Engineer: Which surface does this 67-residue minibinder cover on its target, a dinitrogenase iron-molybdenum cofactor biosynthesis domain-containing protein?

The target sequence is: MKIAATYENGEIFQHFGHTEQFKIYEVKNGKIVGSEVVGNDGLGHGALAGYLKSMGVEKLVCGGIGGGARQMLGGMGIEVYPGVSGNADEQVERLVSGTLDFDPETTCHHHDHHEGSCTCGRGSQ

The starting binder is: SREARIERLARANIRFEALFERYKRQGYSRREIERRLREFARREGLAEDGDIMVRVMAESDWYYENR

Here is the predicted structure of the unmutated complex.
Amino acid sequence: MKIAATYENGEIFQHFGHTEQFKIYEVKNGKIVGSEVVGNDGLGHGALAGYLKSMGVEKLVCGGIGGGARQMLGGMGIEVYPGVSGNADEQVERLVSGTLDFDPETTCHHHDHHEGSCTCGRGSQ
Amino acid sequence: SREARIERLARANIRFEALFERYKRQGYSRREIERRLREFARREGLAEDGDIMVRVMAESDWYYENR
Repeated sequence: MKIAATYENGEIFQHFGHTEQFKIYEVKNGKIVGSEVVGNDGLGHGALAGYLKSMGVEKLVCGGIGGGARQMLGGMGIEVYPGVSGNADEQVERLVSGTLDFDPETTCHHHDHHEGSCTCGRGSQ
Repeated sequence: SREARIERLARANIRFEALFERYKRQGYSRREIERRLREFARREGLAEDGDIMVRVMAESDWYYENR
């Protein structure tokens, strides 16, 4: 399994569409077994979802993200964990261990669980 | 199959960016670009994703303008 984080200088980069790098984590048997920092391969910002899918990414950890990008990633089966900040390695470790703290406000599914829901049809963890 | 549709979507997303940039250089209006991009999505068997593709390109255009 591969997890991507939007990445700059060791930290989660806060704007998906502006990120110039991703850190790609390989997970086996519930453990991170390797990682590498990659650029955006010269692709335009509108093609980043397709780029992540081409690398076999299944989960994305990010800060802010546009609604269109989020829908595109969801359409490709990539689970998005938005509203994350701080050290990238630490946050991805928390995702792997099931303890990631991500911002419910950037994840409409979390807020929808409380009241009359409006579903976005995207990532549910 | 869902896997086949996902593969089509990923390939189309990359091509869609190149088409968008080409239409901008050719001087098409925003409305005409959107129409042509939705037509592309339909021909790729992705008609249900045409609005999402247009939205992604609008977001991408904003990002380039604000770099």

Analyst: It covers a glycine-rich patch, with target residues G44 to G50 on one side and G66 to A69 on the other, beside M72 and M76 and bordered by H18 and K53. Binder helices 1 and 3 make most of the contacts. The structures and binding effects here are all computed predictions, not measurements.

Engineer: How does the starting design respond to M57Q with R67T?

Analyst: Binder M57 rests on target G46, while R67, at the binder's end, grazes target H18. The pair is strongly disfavored by the calculation, and no reliable pose emerges. A polar amide may cover the glycine less well than methionine, but the two mutations cannot be separated. The starting design remains the current lead.

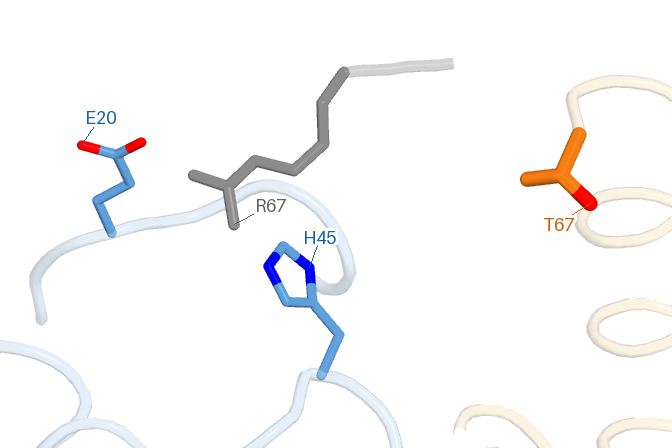
R67T, overlaid on the earlier pose near target E20 and H45, with the old side chain gray, the new one orange and target residues blue. Throughout, dashed lines are the polar contacts of just the one model drawn; the text goes by what most predictions agree on, which may be fewer bonds.

Engineer: What about I52W, in helix 3?

Analyst: The isoleucine lies against target Q71 and M72. Computed binding is about unchanged, so the mutation is not kept. Tryptophan also reaches target G75, but the pose shifts: binder L9 leaves target M72, and binder R55 leaves target G67 and G68. The added and lost contacts may cancel.

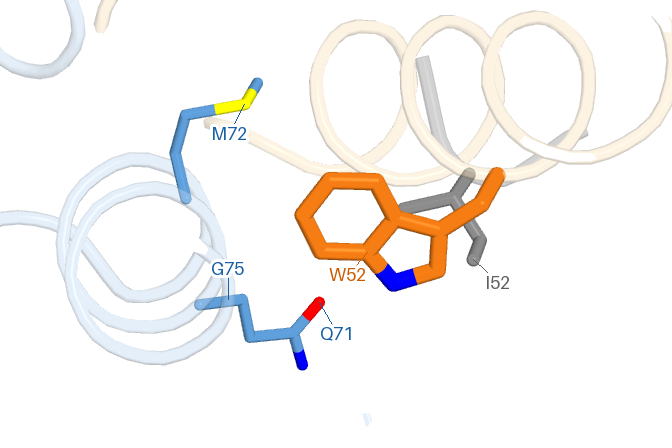
I52W beside target Q71, M72 and G75, with the old binder overlaid on the new pose.

Engineer: And R55Q, one turn along?

Analyst: The arginine contacts target G67 and G68. Computed binding goes up sharply, making this variant the current lead. Glutamine keeps the G68 contact, while binder N13 gains target M72 and binder I52 gains G68, though some contacts elsewhere lapse. G67 and G68 begin a target helix, where backbone NH groups carry partial positive charge, so removing a long, positive side chain plausibly helps.

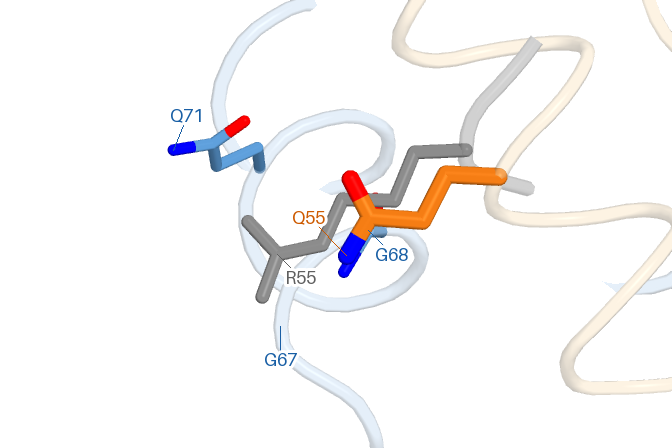
R55Q with target G67, G68 and Q71.

Engineer: What happens with N13T and E17Y in helix 1?

Analyst: Binder N13 hydrogen-bonds to the backbone of target G46 and G50, and binder E17 lies along target G44, G46 and A47. This is a large predicted loss, without a dependable pose. Threonine may be too short to bridge those backbone groups, and tyrosine too bulky for the loop. Either could be responsible.

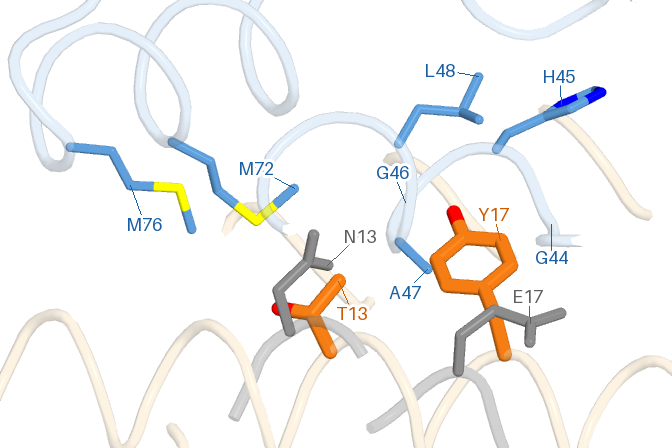
N13T and E17Y near target G44 to L48, M72 and M76.

Engineer: How does I6Q fare?

Analyst: Binder I6, early in helix 1, touches target K53 and M76. The mutation is favored by the calculation and joins R55Q in the current lead. Glutamine still meets M76 and now hydrogen-bonds to K53, so it probably suits an edge that is part greasy and part charged.

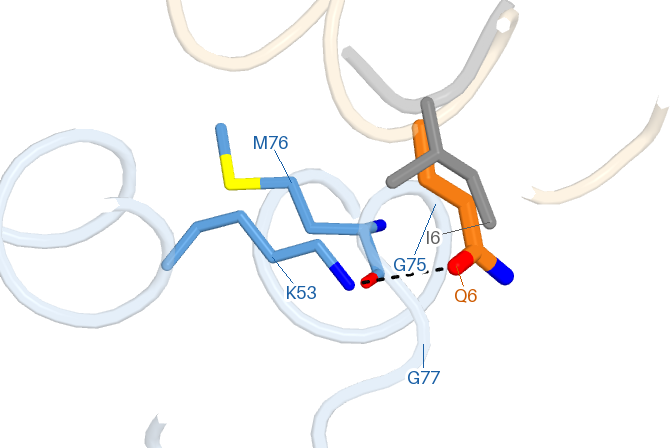
I6Q with target K53, G75, M76 and G77.

Engineer: What does E17R do?

Analyst: The glutamate sits against target G44, G46 and A47. Computed binding drops steeply, and the binder cannot be placed with confidence. Arginine's length may be hard to fit so close to the target backbone, and its reversed charge may also matter.

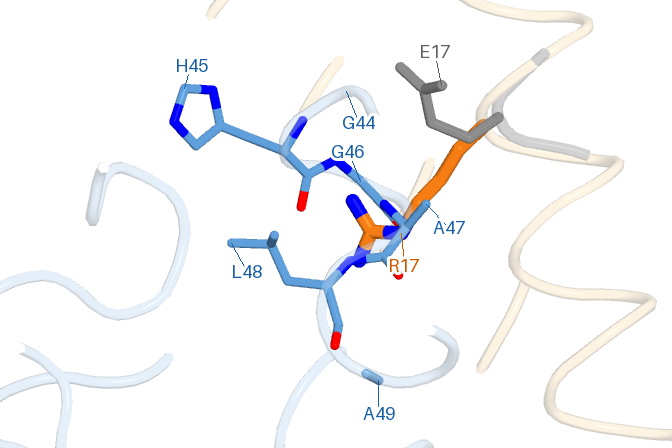
E17R, overlaid on the earlier pose beside target G44 to A49.

Engineer: Suppose E17G comes with S60E?

Analyst: Besides those E17 contacts, this involves binder S60 in helix 3, which touches target H45 and hydrogen-bonds to its backbone. The variant is predicted to be damaging. The new glycine only brushes target A47, while the glutamate touches target G17 and H45 without that hydrogen bond. Reduced loop coverage, the missing bond or both could explain it.

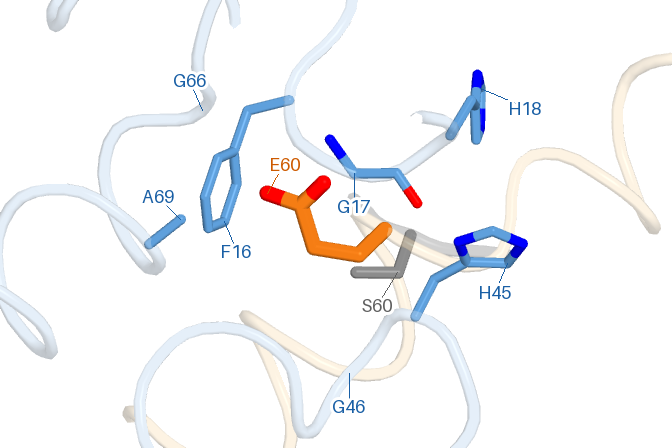
S60E among target residues including G17, H18 and H45.

Engineer: What about E59I, in helix 3?

Analyst: Binder E59 rests on target G66 and G68 and hydrogen-bonds to the backbone of G67, G68 and A69. The calculation heavily disfavors the mutation and yields no trustworthy pose. The carboxylate appears to cap the start of the target helix, accepting bonds from exposed NH groups, which isoleucine's side chain cannot do.

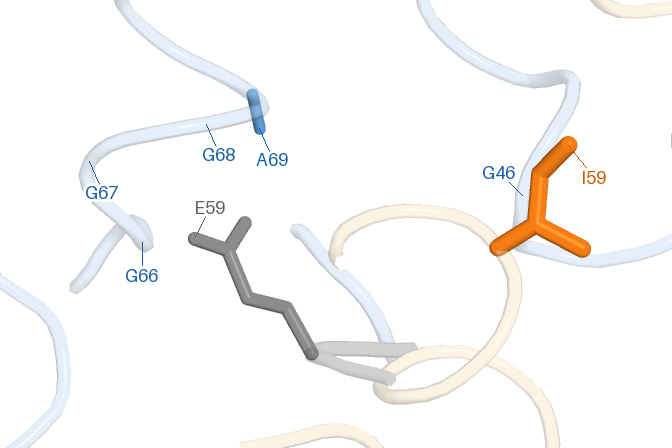
E59I, overlaid on the earlier pose near target G46 and G66 to A69.

Engineer: And E59Q at the same position?

Analyst: This swaps the carboxylate facing target G67 to A69 for an amide of similar size. The predicted loss is again large. Glutamine only skims target G46 and M72. Binder W62 picks up target H45, but binder Q55 and V56 lose their contacts with G68 and M72, respectively. Shape alone seems insufficient, and the cap probably needs the negative charge and both acceptor oxygens.

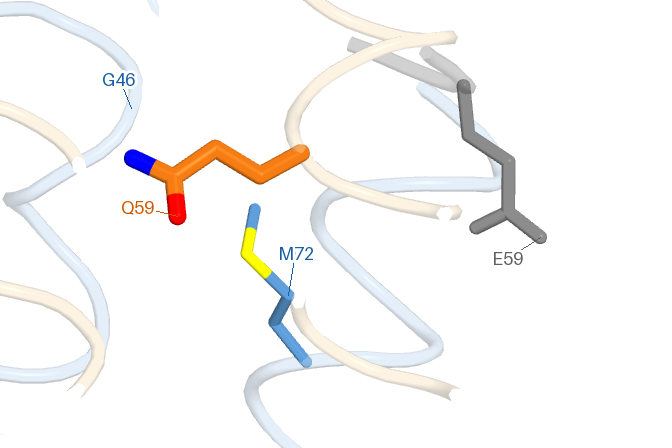
E59Q with target G46 and M72, the old binder overlaid on the new pose.

Engineer: How do E7D and S60P do together?

Analyst: Binder E7, in helix 1, hardly reaches target K53, while S60 bonds to the backbone of target H45. Computed binding goes far down. Aspartate stays marginal and proline makes no stable target contact, although the backbone of binder V56 and M57 now bonds to H45. Proline lacks the hydroxyl and can distort a helix, making it the likelier cause, though it is not isolated.

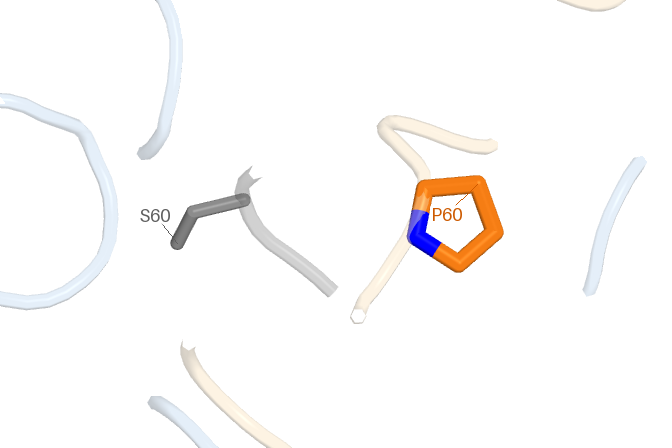
S60P, with the old binder overlaid on the new pose and no target residue near enough to draw.

Engineer: What of E7L with Y64N?

Analyst: E7 has that faint contact with target K53, and binder Y64, in helix 4, leans on target H18. The pair is predicted to be tolerated, with no clear gain, and is not carried forward. Leucine settles against K53, while asparagine nearly loses H18. The effects may offset, or both peripheral positions may matter little.

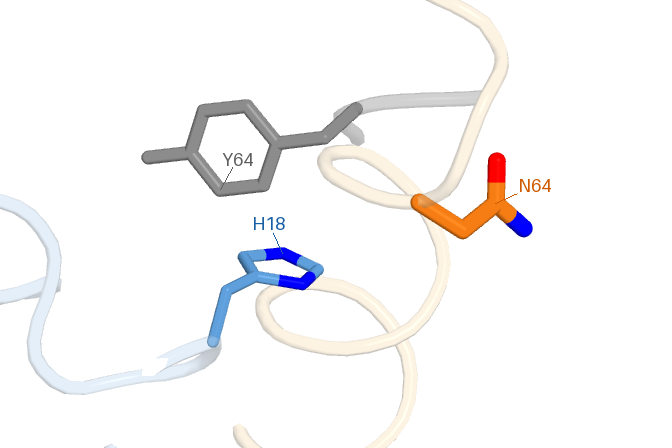
Y64N beside target H18, with the old binder overlaid on the new pose.

Engineer: What does M57T do?

Analyst: The methionine, in helix 3, covers target G46. Replacing it is predicted to be very damaging, leaving the binding arrangement uncertain. Glycine has no side chain to meet the binder halfway, so short, branched threonine may fail to fill the space.

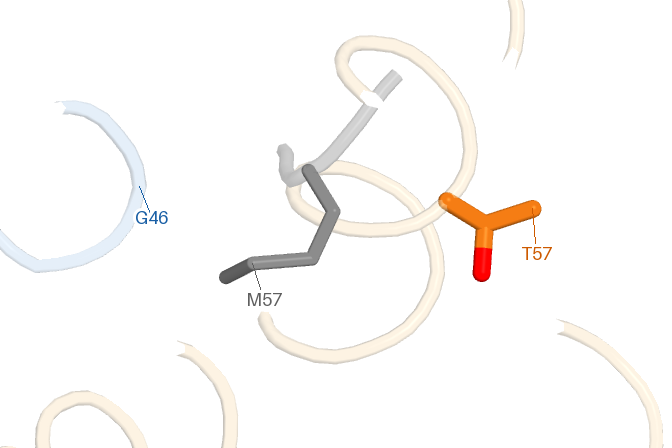
M57T, overlaid on the earlier pose at target G46.

Engineer: And D49E combined with I52W?

Analyst: In helix 3, D49 has no consistent target contact, and I52 touches target G68, Q71 and M72. The result is a predicted gain, and both mutations enter the current lead. Glutamate just reaches M72, tryptophan lies on Q71 and M72, and binder L9 regains M72. Better coverage of that methionine may help. Since I52W alone is neutral in the starting design, the gain could come from D49E, the pairing, or tryptophan's fit alongside Q6 and Q55.

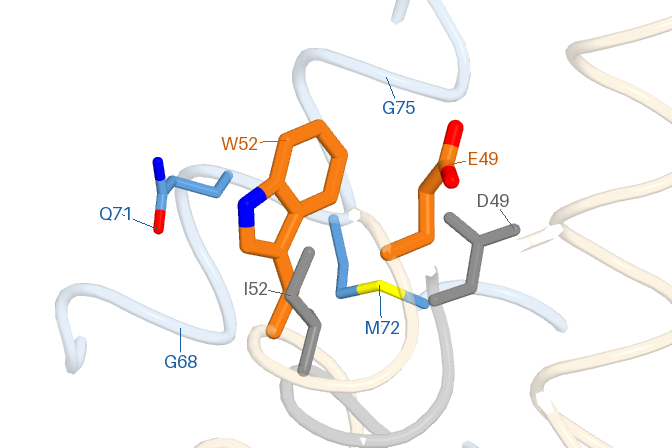
I52W and D49E with target G68, Q71, M72 and G75.

Engineer: How does that design take M57E?

Analyst: M57 still sits on target G46. Computed binding falls a long way. Glutamate only grazes target H45 and G46, the pose shifts, and binder E59 loses its bond to target A69. Binder L9 and N13 also lose contacts. With the glutamine and threonine variants, this suggests the position needs nonpolar character as well as reach.

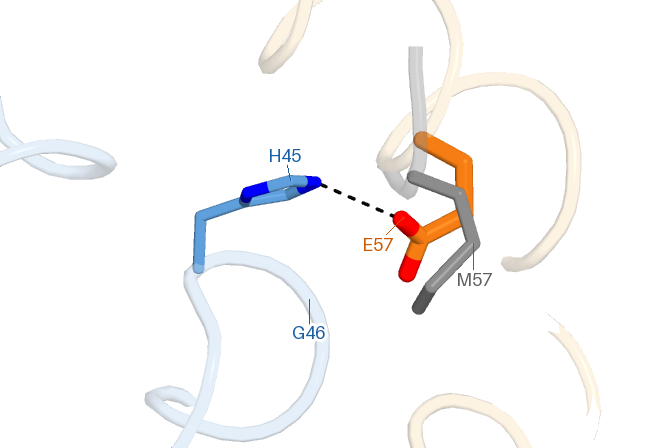
M57E beside target H45 and G46.

Engineer: What about I14S, in helix 1?

Analyst: The isoleucine lies over target G50. The variant is strongly disfavored by the calculation, with no convincing pose. Small, polar serine probably leaves this flat spot uncovered and may also make the binder's helix less stable.

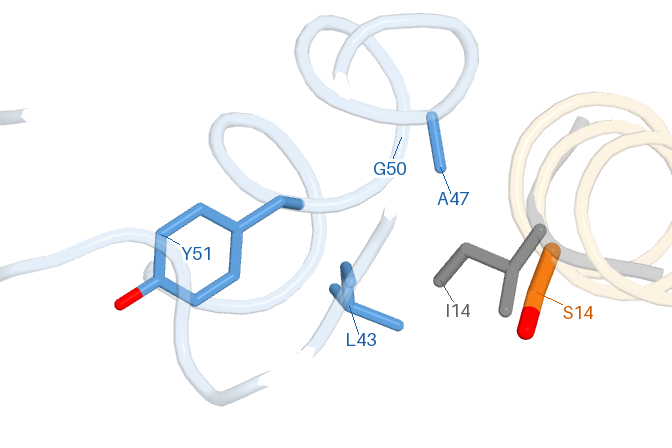
I14S, overlaid on the earlier pose near target L43, A47, G50 and Y51.

Engineer: How does E7Y compare with the current lead?

Analyst: The glutamate makes only glancing contact with target K53. Computed binding holds about level, so E7 stays. Tyrosine does rest against K53, as leucine does, but extra contact with a flexible lysine at the rim seems to add little.

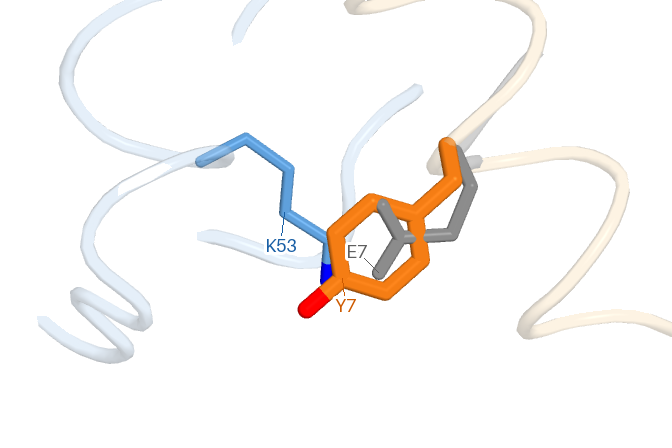
E7Y next to target K53.

Engineer: What happens with N13A and Q55R?

Analyst: Binder N13 bonds to the backbone of target G46 and G50 and touches A47, M72 and M76, while binder Q55 meets target G68. Together the mutations bring a large predicted loss. Alanine keeps only faint contacts, and binder V56 loses target A69 and M72, even though arginine touches G67 and G68 and hydrogen-bonds to Q71. Both the missing asparagine bonds and the restored positive charge may contribute.

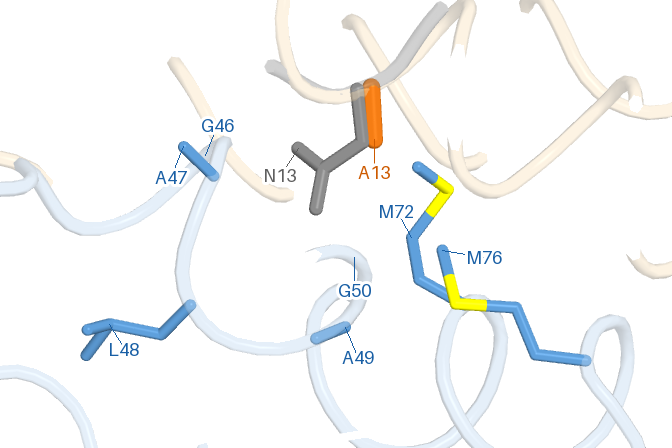
N13A with target G46 to G50, M72 and M76.

Engineer: And Q55D?

Analyst: The glutamine rests on target G68. Aspartate is predicted to be tolerated, with no real change, so Q55 is retained. It scarcely reaches G68, which suggests that the benefit of R55Q comes more from removing arginine than from any contact glutamine makes.

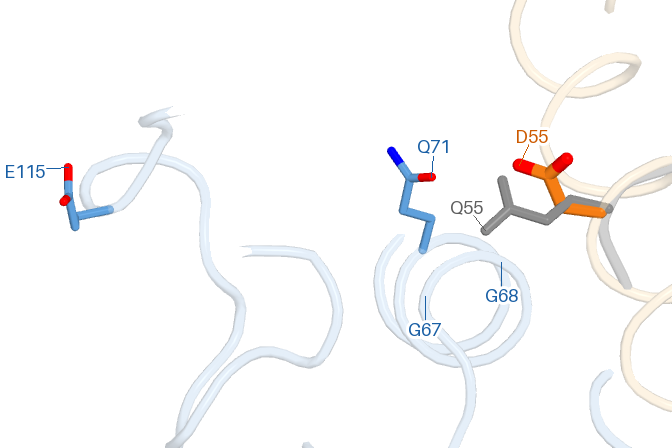
Q55D with target G67, G68, Q71 and E115.

Engineer: Which design comes out best overall?

Analyst: The one carrying I6Q, D49E, I52W and R55Q. Its computed binding is far better than the starting design's, and its interface is modeled with confidence.

Its sequence is: SREARQERLARANIRFEALFERYKRQGYSRREIERRLREFARREGLAEEGDWMVQVMAESDWYYENR

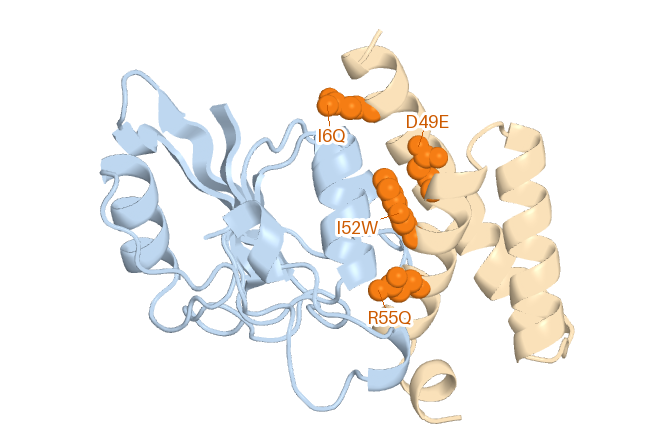
The final complex, with the target pale blue, the binder pale orange and side chains that differ from the start as orange spheres.

Engineer: So what does this target want from a binder?

Analyst: The predictions favor side chains that bond to its exposed backbone. The clearest is binder E59, capping target G67 to A69, where even glutamine is no substitute. They also favor keeping binder N13 against target G46 and G50 and binder S60 against target H45, though that evidence comes from paired mutations. Along target G44 to A47, glutamate is preferred at binder position 17.

Around these, the predictions favor nonpolar cover: binder M57 on target G46, I14 on G50, and L9, V56 and W52 around target M72, with the tryptophan's gain seen only alongside E49. Glutamine at binder position 6 suits target K53, position 55 accepts glutamine or aspartate, and position 7 is permissive. The things to avoid on the binder are arginine at 17 or 55, polar replacements at 14 or 57, loss of the carboxylate at 59, and probably proline at 60.